Reshaping a minibinder against an IS4 family transposase

The starting design is a 65-residue minibinder with two helices joined by a long loop. Its target is an IS4 family transposase from Cyanophyceae, or possibly one domain of it. Every outcome here is a prediction, drawn from structures of the pair that are themselves computed, not measured.

Target sequence: MLPSFYQTCLEAHLTSAQYLTLQLLIILLQTERNVKLERLATLFPQPIQFESRRRNLQRFLGLPQLSVKLLWFPLVNYLVREQFHPHKMNRKRRRYLKRIKQRGYLLLVIDRTQWKERNLMMVSLVCGRRAIPVYWHLLGKKGNSNLGQQKALLTPVLKLLKPNPVIVIGD

Starting binder: MSKKQKKLAKKLAKNILGKIKKFLDGSEFLNVKFDDDDDDDEEEDDDDDYYYSIIILLTFIFYYL

In silico complex, binder last:
Amino acid sequence: MLPSFYQTCLEAHLTSAQYLTLQLLIILLQTERNVKLERLATLFPQPIQFESRRRNLQRFLGLPQLSVKLLWFPLVNYLVREQFHPHKMNRKRRRYLKRIKQRGYLLLVIDRTQWKERNLMMVSLVCGRRAIPVYWHLLGKKGNSNLGQQKALLTPVLKLLKPNPVIVIGD
Amino acid sequence: MSKKQKKLAKKLAKNILGKIKKFLDGSEFLNVKFDDDDDDDEEEDDDDDYYYSIIILLTFIFYYL
């Protein structure tokens, strides 16, 4: 269930066929909880040969317009303006943020987790008891994130959130 | 910013990372070969990082909305 502005945003970057593929793929990912391309192609409802379905999905996943900045940042921006901005909040949320002394700024957390031979490094936007991921990189091999990698992750997010006051928390 | 507020923020962010890790652990996307364009001499690990980033994007587009 997508807000209408976000559906419009996605349709502005994808053809009708691509948008349908996106919707079906998201449903499959959520119901199967499996990202194996072979499994997704098996279940994908196209009445063509399996190898053609697999190739279609592989091509779809390689589309350059499938990017966090192009498809996800507009939703983050919407949430900042409608849900996190102090003058747009409802009374209950404003009172809560005042009580915990978070009124007037956006709170970012940069963190990482190890997954197999990789590190997932992520910036999340936190407001009270709510958080959303904003931007992330998956780093190829085990290792500590360095300052350059943290800056590369944070720079687009800080640009997105200007001119809001921001506090960044890391390790 | 209080120590308690900072701890809560870190917990919320770590929870999101944990959910993503659990989702990825249930999948073996690393073993999937893509049709290539004849560029077999390069390190293929970087391409897998891109695809996992896109999978995470797709998960969030629908899961959080």

The binder's first helix lies along the target's strands, touching V109, D111 and M122. Its second helix sits between those strands and the target's helices, against target L22, I26, W72 and W136. The loop passes target V35. Each mutant carries one or more swaps in the binder and is compared with the baseline, the best design so far.

What happens with K14L and Y51E together? K14, in the first helix, forms a salt bridge with target D111, and Y51, in the second, packs against target L61.

Result: The mutant comes out behind in the prediction, with no reliable placement on the target. Removing a charge pair and putting an acid beside a leucine could each be costly.

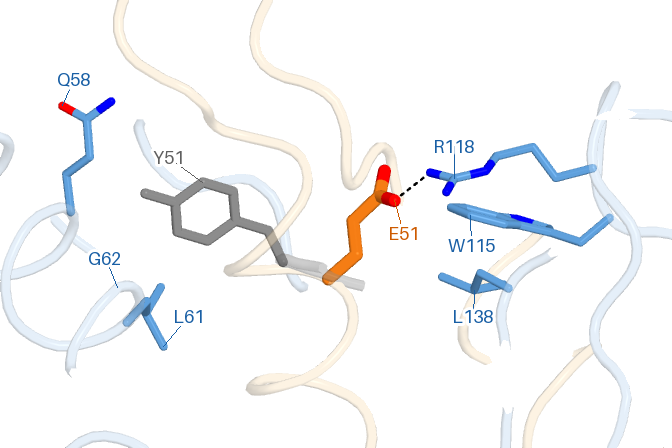
Y51E near target Q58, L61 and G62, with the old side chain gray, the new one orange and target residues blue. Here and below, any dashes link polar atoms that lie close in one sampled model; the text follows the consensus of the predictions, so the two can differ.

How about K21Y with Y50T? Both old residues hydrogen-bond to the target's backbone, K21 at Q114 and Y50 at L63 and L66.

Result: The pair is predicted to be harmful, and the binder's position becomes uncertain. Threonine may be too short to reach the target loop, though the tyrosine could equally be responsible.

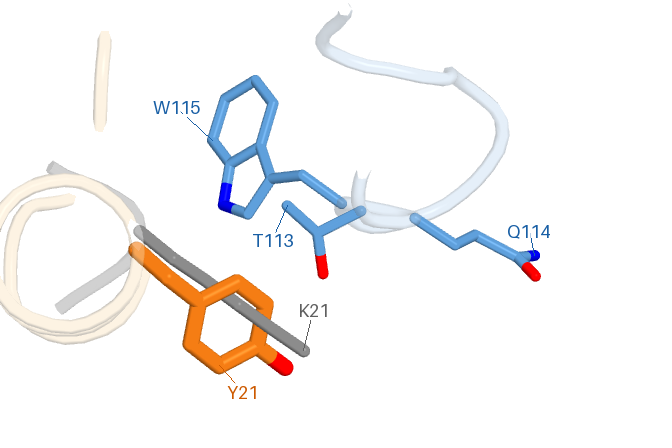
K21Y beside target T113, Q114 and W115.

What does L12W do? The leucine, in the first helix, rests against target R129.

Result: The swap is predicted to be harmless, but no better, so it is not kept. Tryptophan spreads over target V126, R129 and R130 and hydrogen-bonds to the R129 backbone. The site seems to have room for bulk without rewarding it.

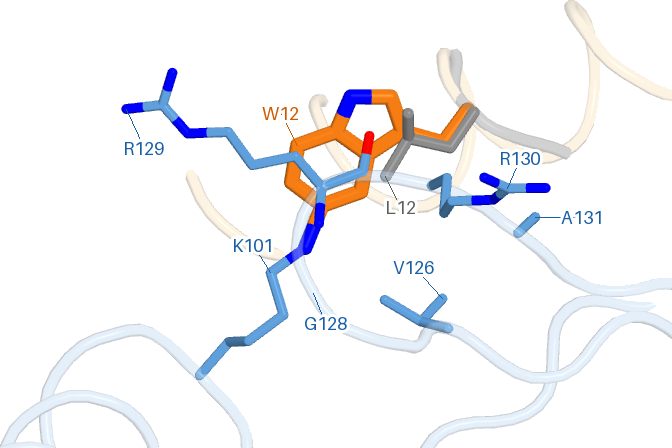
L12W with target V126, R129 and R130.

What about A9I plus F62N? A9 touches target L107, while F62, late in the second helix, lies against target I26 and Q30.

Result: The modelled interface deteriorates, leaving no trustworthy arrangement to inspect. Isoleucine might crowd the strands, or polar asparagine might suit target I26 poorly.

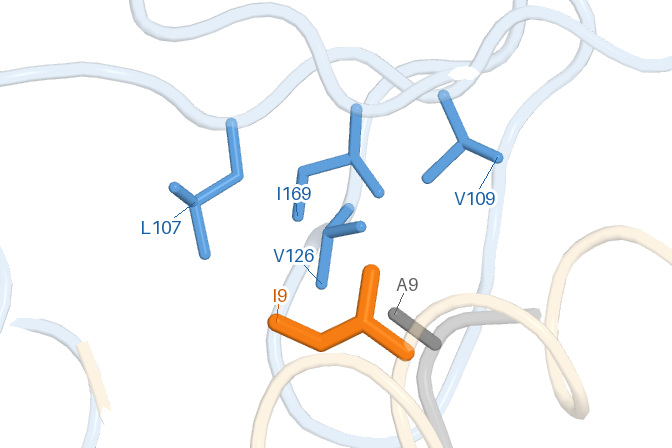
A9I facing target L107, V109 and V126.

How does Y50K fare? This tyrosine, early in the second helix, hydrogen-bonds to the backbone of target L63 and L66.

Result: The mutant comes out ahead in the prediction and becomes the baseline. Lysine hydrogen-bonds to the backbone of target G62 and L63 and lies against G62. Its long, flexible chain and positive tip probably suit the carbonyl oxygens there, a reach the earlier threonine lacked.

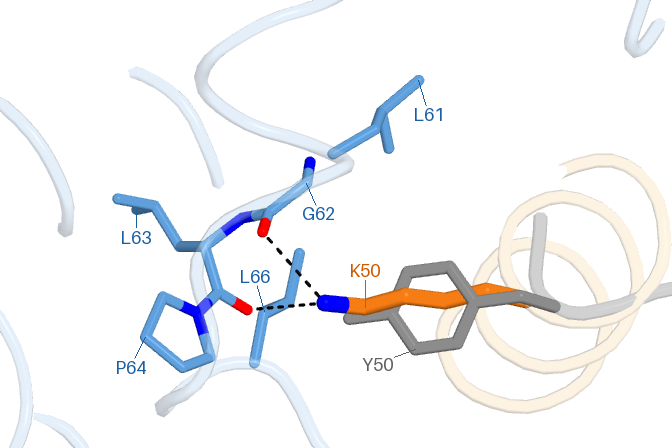
Y50K beside target G62, L63 and L66.

What if K21L is combined with L57I? K21 bonds to the target's Q114 backbone, and L57 nestles against target L71, W72 and W136.

Result: The combination is predicted to be harmful. L21 packs against target T113, W115 and L120 but cannot make the hydrogen bond. I57 keeps the old neighbors and adds target V68. The lost bond may matter, as may isoleucine's branched shape, which is less comfortable in a helix.

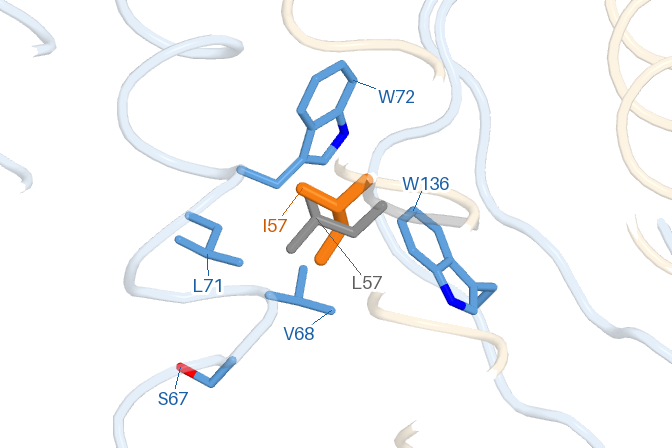
L57I among target V68, L71, W72 and W136.

Does F62V change anything? In this baseline the phenylalanine leans on target Q30.

Result: The mutant comes out about level in the prediction, and F62 stays. Valine touches both I26 and Q30 on the target, suggesting that a small nonpolar side chain can stand in for the ring.

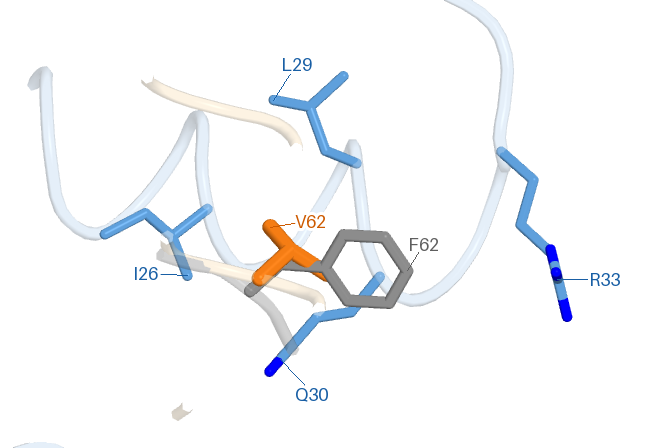
F62V next to target I26 and Q30.

What do L17K and K21L do together? L17 covers target D111, R112, T113, L120 and M122, and K21, a turn further along, bonds to the target's Q114 backbone.

Result: The modelled interface deteriorates. K17 gains a salt bridge with target D111 and a hydrogen bond to T113, but leaves R112 and M122. L21 again trades its hydrogen bond for packing. The new polar contacts apparently do not repay the combined losses.

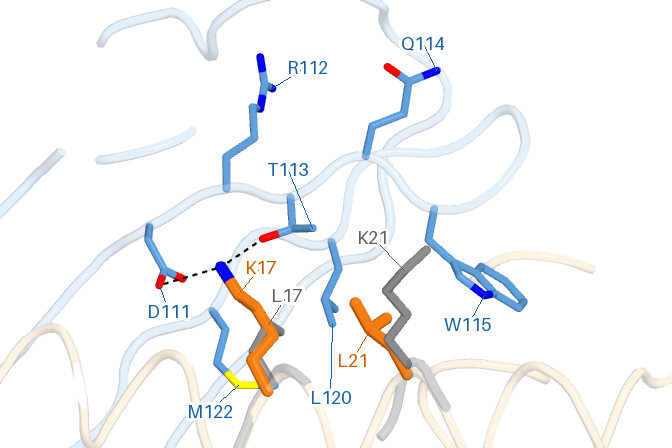
L17K and K21L over target D111, T113, Q114, W115, L120 and M122.

What about A13N? This small residue in the first helix faces target V109.

Result: The swap is predicted to be harmful. Asparagine keeps the V109 contact and hydrogen-bonds to target S124, but the binder's I16 loses target A131 and I132, and its A9 loses V126. A larger, polar side chain may disturb how the helix settles on the strands.

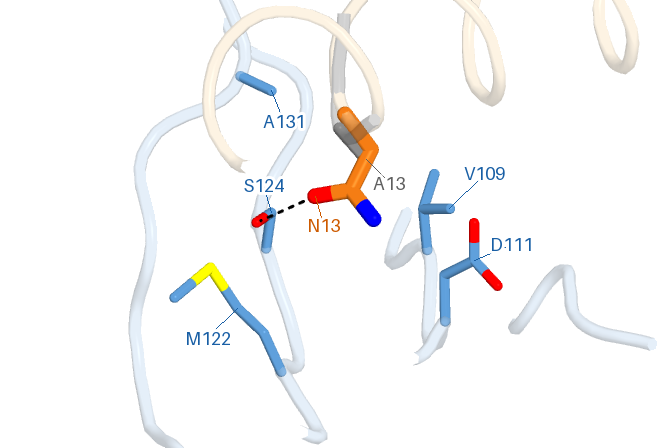
A13N near target V109 and S124.

How does K14Y turn out? In the current baseline, K14 only grazes target D111.

Result: The mutant comes out far behind in the prediction. Tyrosine also just brushes D111, so the contacts do little to explain a drop this large. Positive charge near the aspartate may count even without close contact, and the earlier leucine removed that charge too.

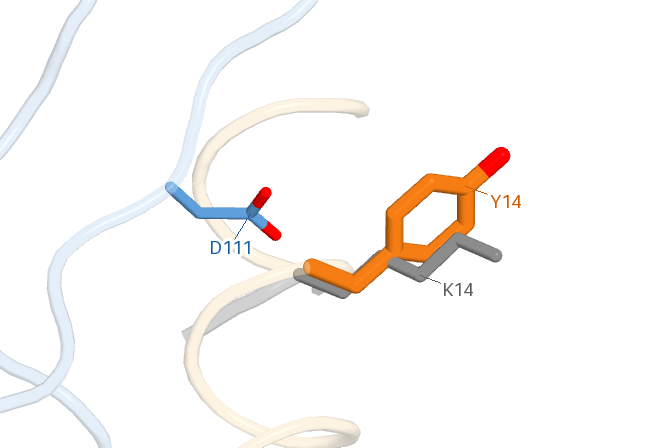
K14Y with target D111.

What happens with L58N? The leucine, midway along the second helix, packs against target L25 and L29.

Result: The modelled interface deteriorates sharply, and the binder has no dependable position. Asparagine likely finds no hydrogen-bond partners among these leucines, while giving up the hydrophobic packing that suits them.

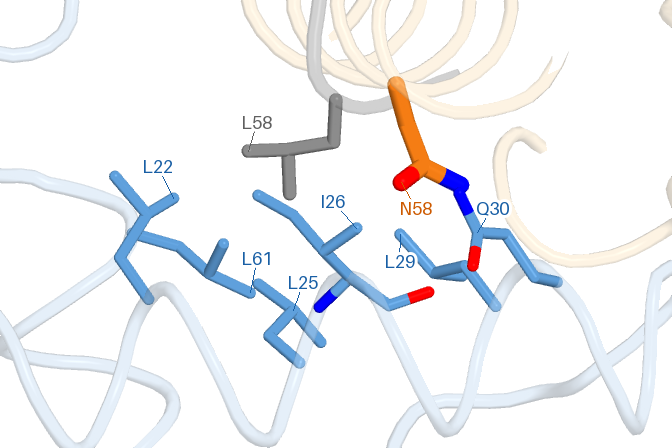
L58N amid target L22, L25, I26 and L29.

What about Q5D with V32I? Q5 touches target I100. V32, in the binder's loop, packs against target E38 and R54, and its backbone hydrogen-bonds to R54.

Result: Together they are predicted to be harmful. D5 forms a salt bridge with target R103, but I32 has no lasting contact with the target. The loosened loop may outweigh the new charge pair, although this mutant cannot separate the two.

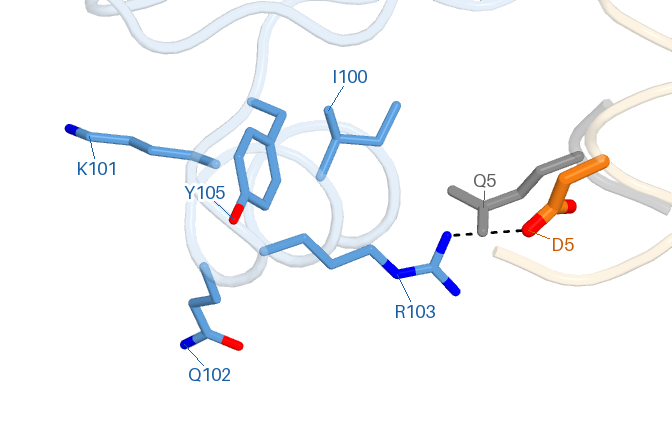
Q5D near target I100 and R103.

What does S53D do? This second-helix serine hydrogen-bonds to target W136 through both its side chain and its backbone.

Result: The mutant comes out behind in the prediction. Aspartate keeps the backbone bond and adds bonds to target H137 and the L138 backbone, but loses the side-chain bond to W136. That loss, or the cost of partly burying a charge, could be the reason.

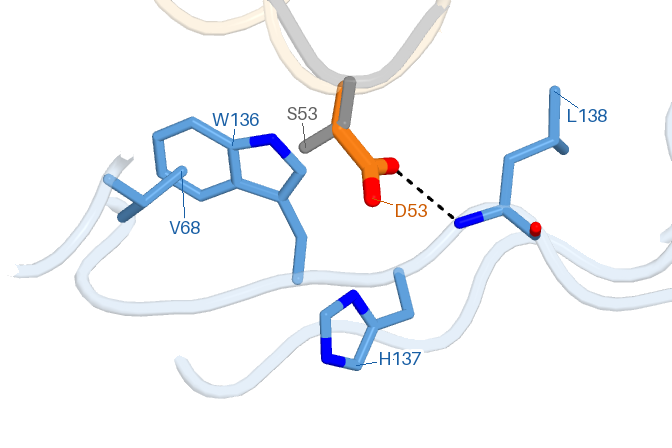
S53D beside target W136, H137 and L138.

How do L17A and Y52L fare? L17 spans the target's strands from D111 to M122, and Y52 rests on target W115 and L138.

Result: The modelled interface deteriorates. A17 reaches only target T113, while L52 keeps L138 but exchanges W115 for R118. The binder's K21 also loses its bond to target Q114. Both side chains shrink, so thinner packing is a plausible cause.

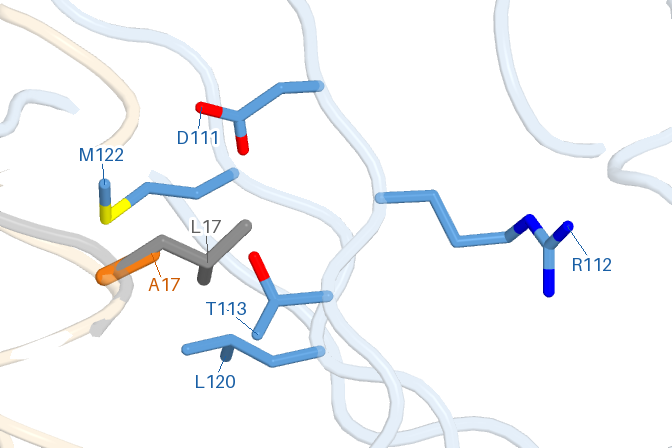
L17A over target T113, L120 and M122.

What comes of K14R with F60A? K14 makes only glancing contact with target D111, whereas F60 packs against target W72, M122, P133 and W136.

Result: The modelled interface improves, and both swaps enter the baseline. R14 forms a salt bridge with target D111, consistent with a preference for positive charge there. A60 retains target W72, and the binder's I20 now touches target M122 and P133. Arginine's reach may help, and removing the ring may ease crowding, but neither swap is tested alone.

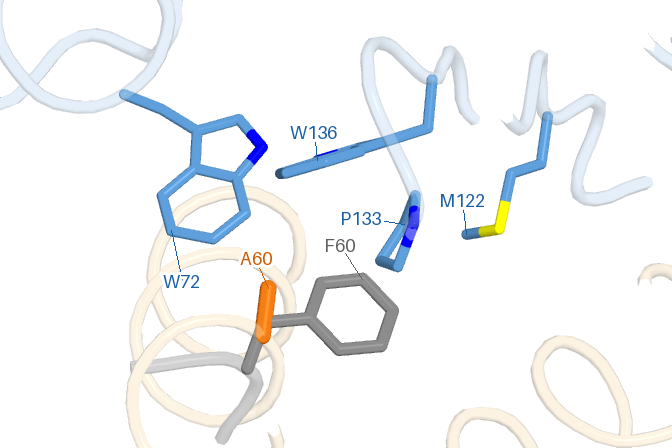
F60A among target W72, M122, P133 and W136.

What about Y64N and L65Q, at the binder's C-terminus? Y64 lies against target P3, L75 and L79, and L65 against target M1 and L2.

Result: The pair is predicted to be helpful and is carried forward. N64 hydrogen-bonds to target R130, packs against I132 and bonds through its backbone to Y6. Q65 keeps target L2, and the binder's I61 picks up L2 and Y6. A smaller, polar tip may let the helix seat better, though the credit belongs to the pair.

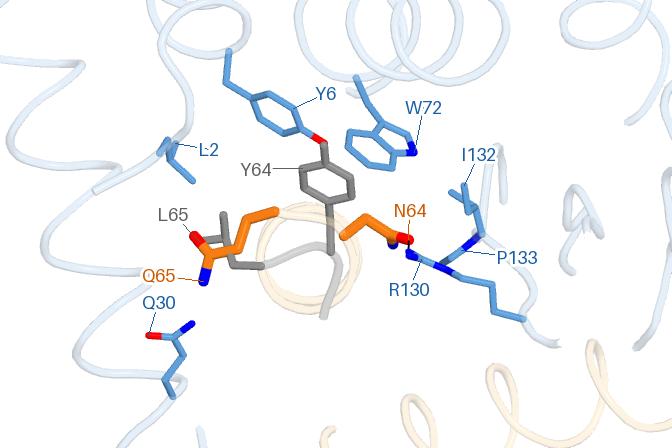
Y64N and L65Q near target L2, Y6, R130 and I132.

How does Q5D do alongside D47K? Q5 now hydrogen-bonds to the backbone of target I100, and D47 has no persistent partner on the target.

Result: The swaps are predicted to be harmless, with no gain, and the baseline stands. D5 just skims target R99, and K47 stays uninvolved. This hints that V32I hurt the earlier Q5D mutant, though the baseline has changed since.

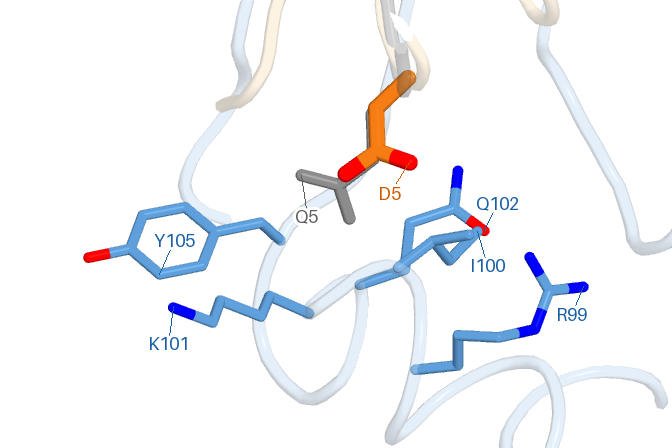
Q5D near target R99 and I100.

What does D49I do? The aspartate, early in the second helix, forms a salt bridge with target R118 and touches L138.

Result: The modelled interface is about as good as before, and D49 is retained. Isoleucine packs against target R118. The salt bridge seems dispensable, perhaps because packing on the arginine makes up for it.

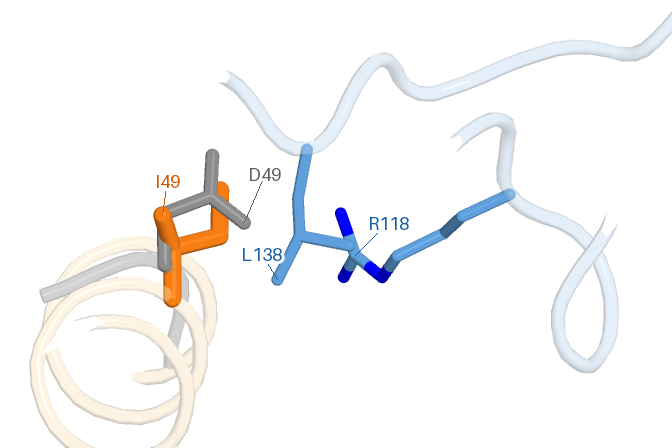
D49I with target R118 and L138.

What happens with D45E and I56L? D45 makes no regular contact with the target, while I56 fits against target L120 and W136.

Result: The mutant comes out behind in the prediction. E45 still has no steady partner. L56 keeps target W136 but loses L120, and the binder's L57 loses W136. That points to side-chain shape at position 56, although D45E cannot be ruled out.

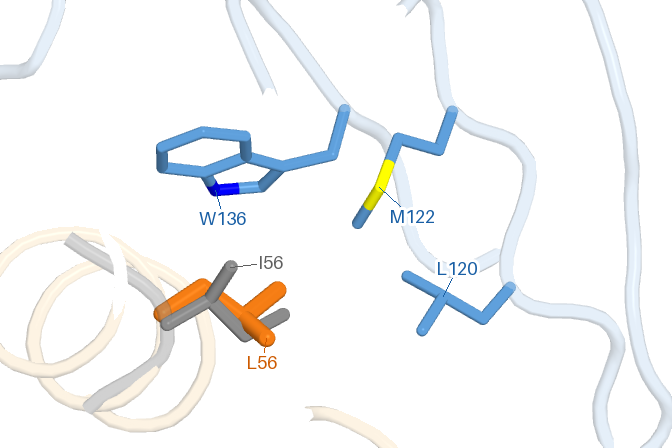
I56L next to target L120, M122 and W136.

The best design overall carries K14R, Y50K, F60A, Y64N and L65Q. It comes out far ahead of the start in the prediction, with a confidently modelled interface.

Final binder: MSKKQKKLAKKLARNILGKIKKFLDGSEFLNVKFDDDDDDDEEEDDDDDKYYSIIILLTAIFYNQ

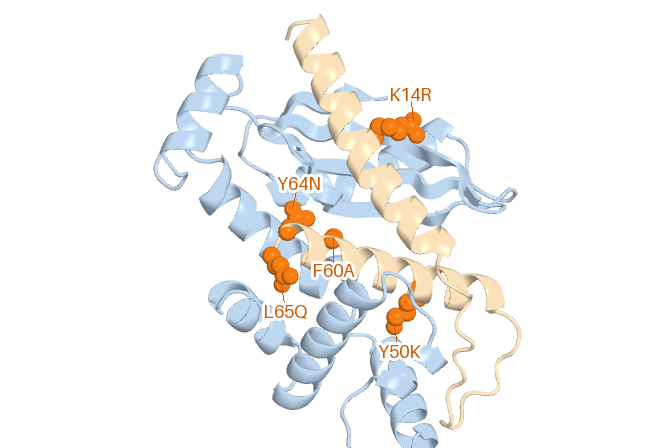
The whole final complex, with the target pale blue, the binder pale orange and side chains that differ from the start as orange spheres.

So what does this target want? The predictions favor a hydrophobic center, with binder L58 against target L22, I26 and L29. Binder L17, I56 and L57 extend that packing over target L120, M122, W72 and W136, though they were only changed alongside other swaps. Small side chains are favored at binder position 13, facing target V109, and at 53, where serine bonds to target W136.

Around that center, the predictions favor long, positive side chains: binder R14 at target D111, K50 at the backbone of target G62 and L63, and probably K21 at the backbone of target Q114. Alanine at binder position 60 and a polar N64 and Q65 tip are favored as parts of pairs. Binder positions 12, 49 and 62 tolerate other nonpolar side chains.

The predictions weigh most heavily against asparagine at binder position 58 and tyrosine at 14, and also against asparagine at 13 and aspartate at 53. Several disfavored mutants gain a hydrogen bond or salt bridge, so a new polar contact is best judged by the packing and bonds it displaces.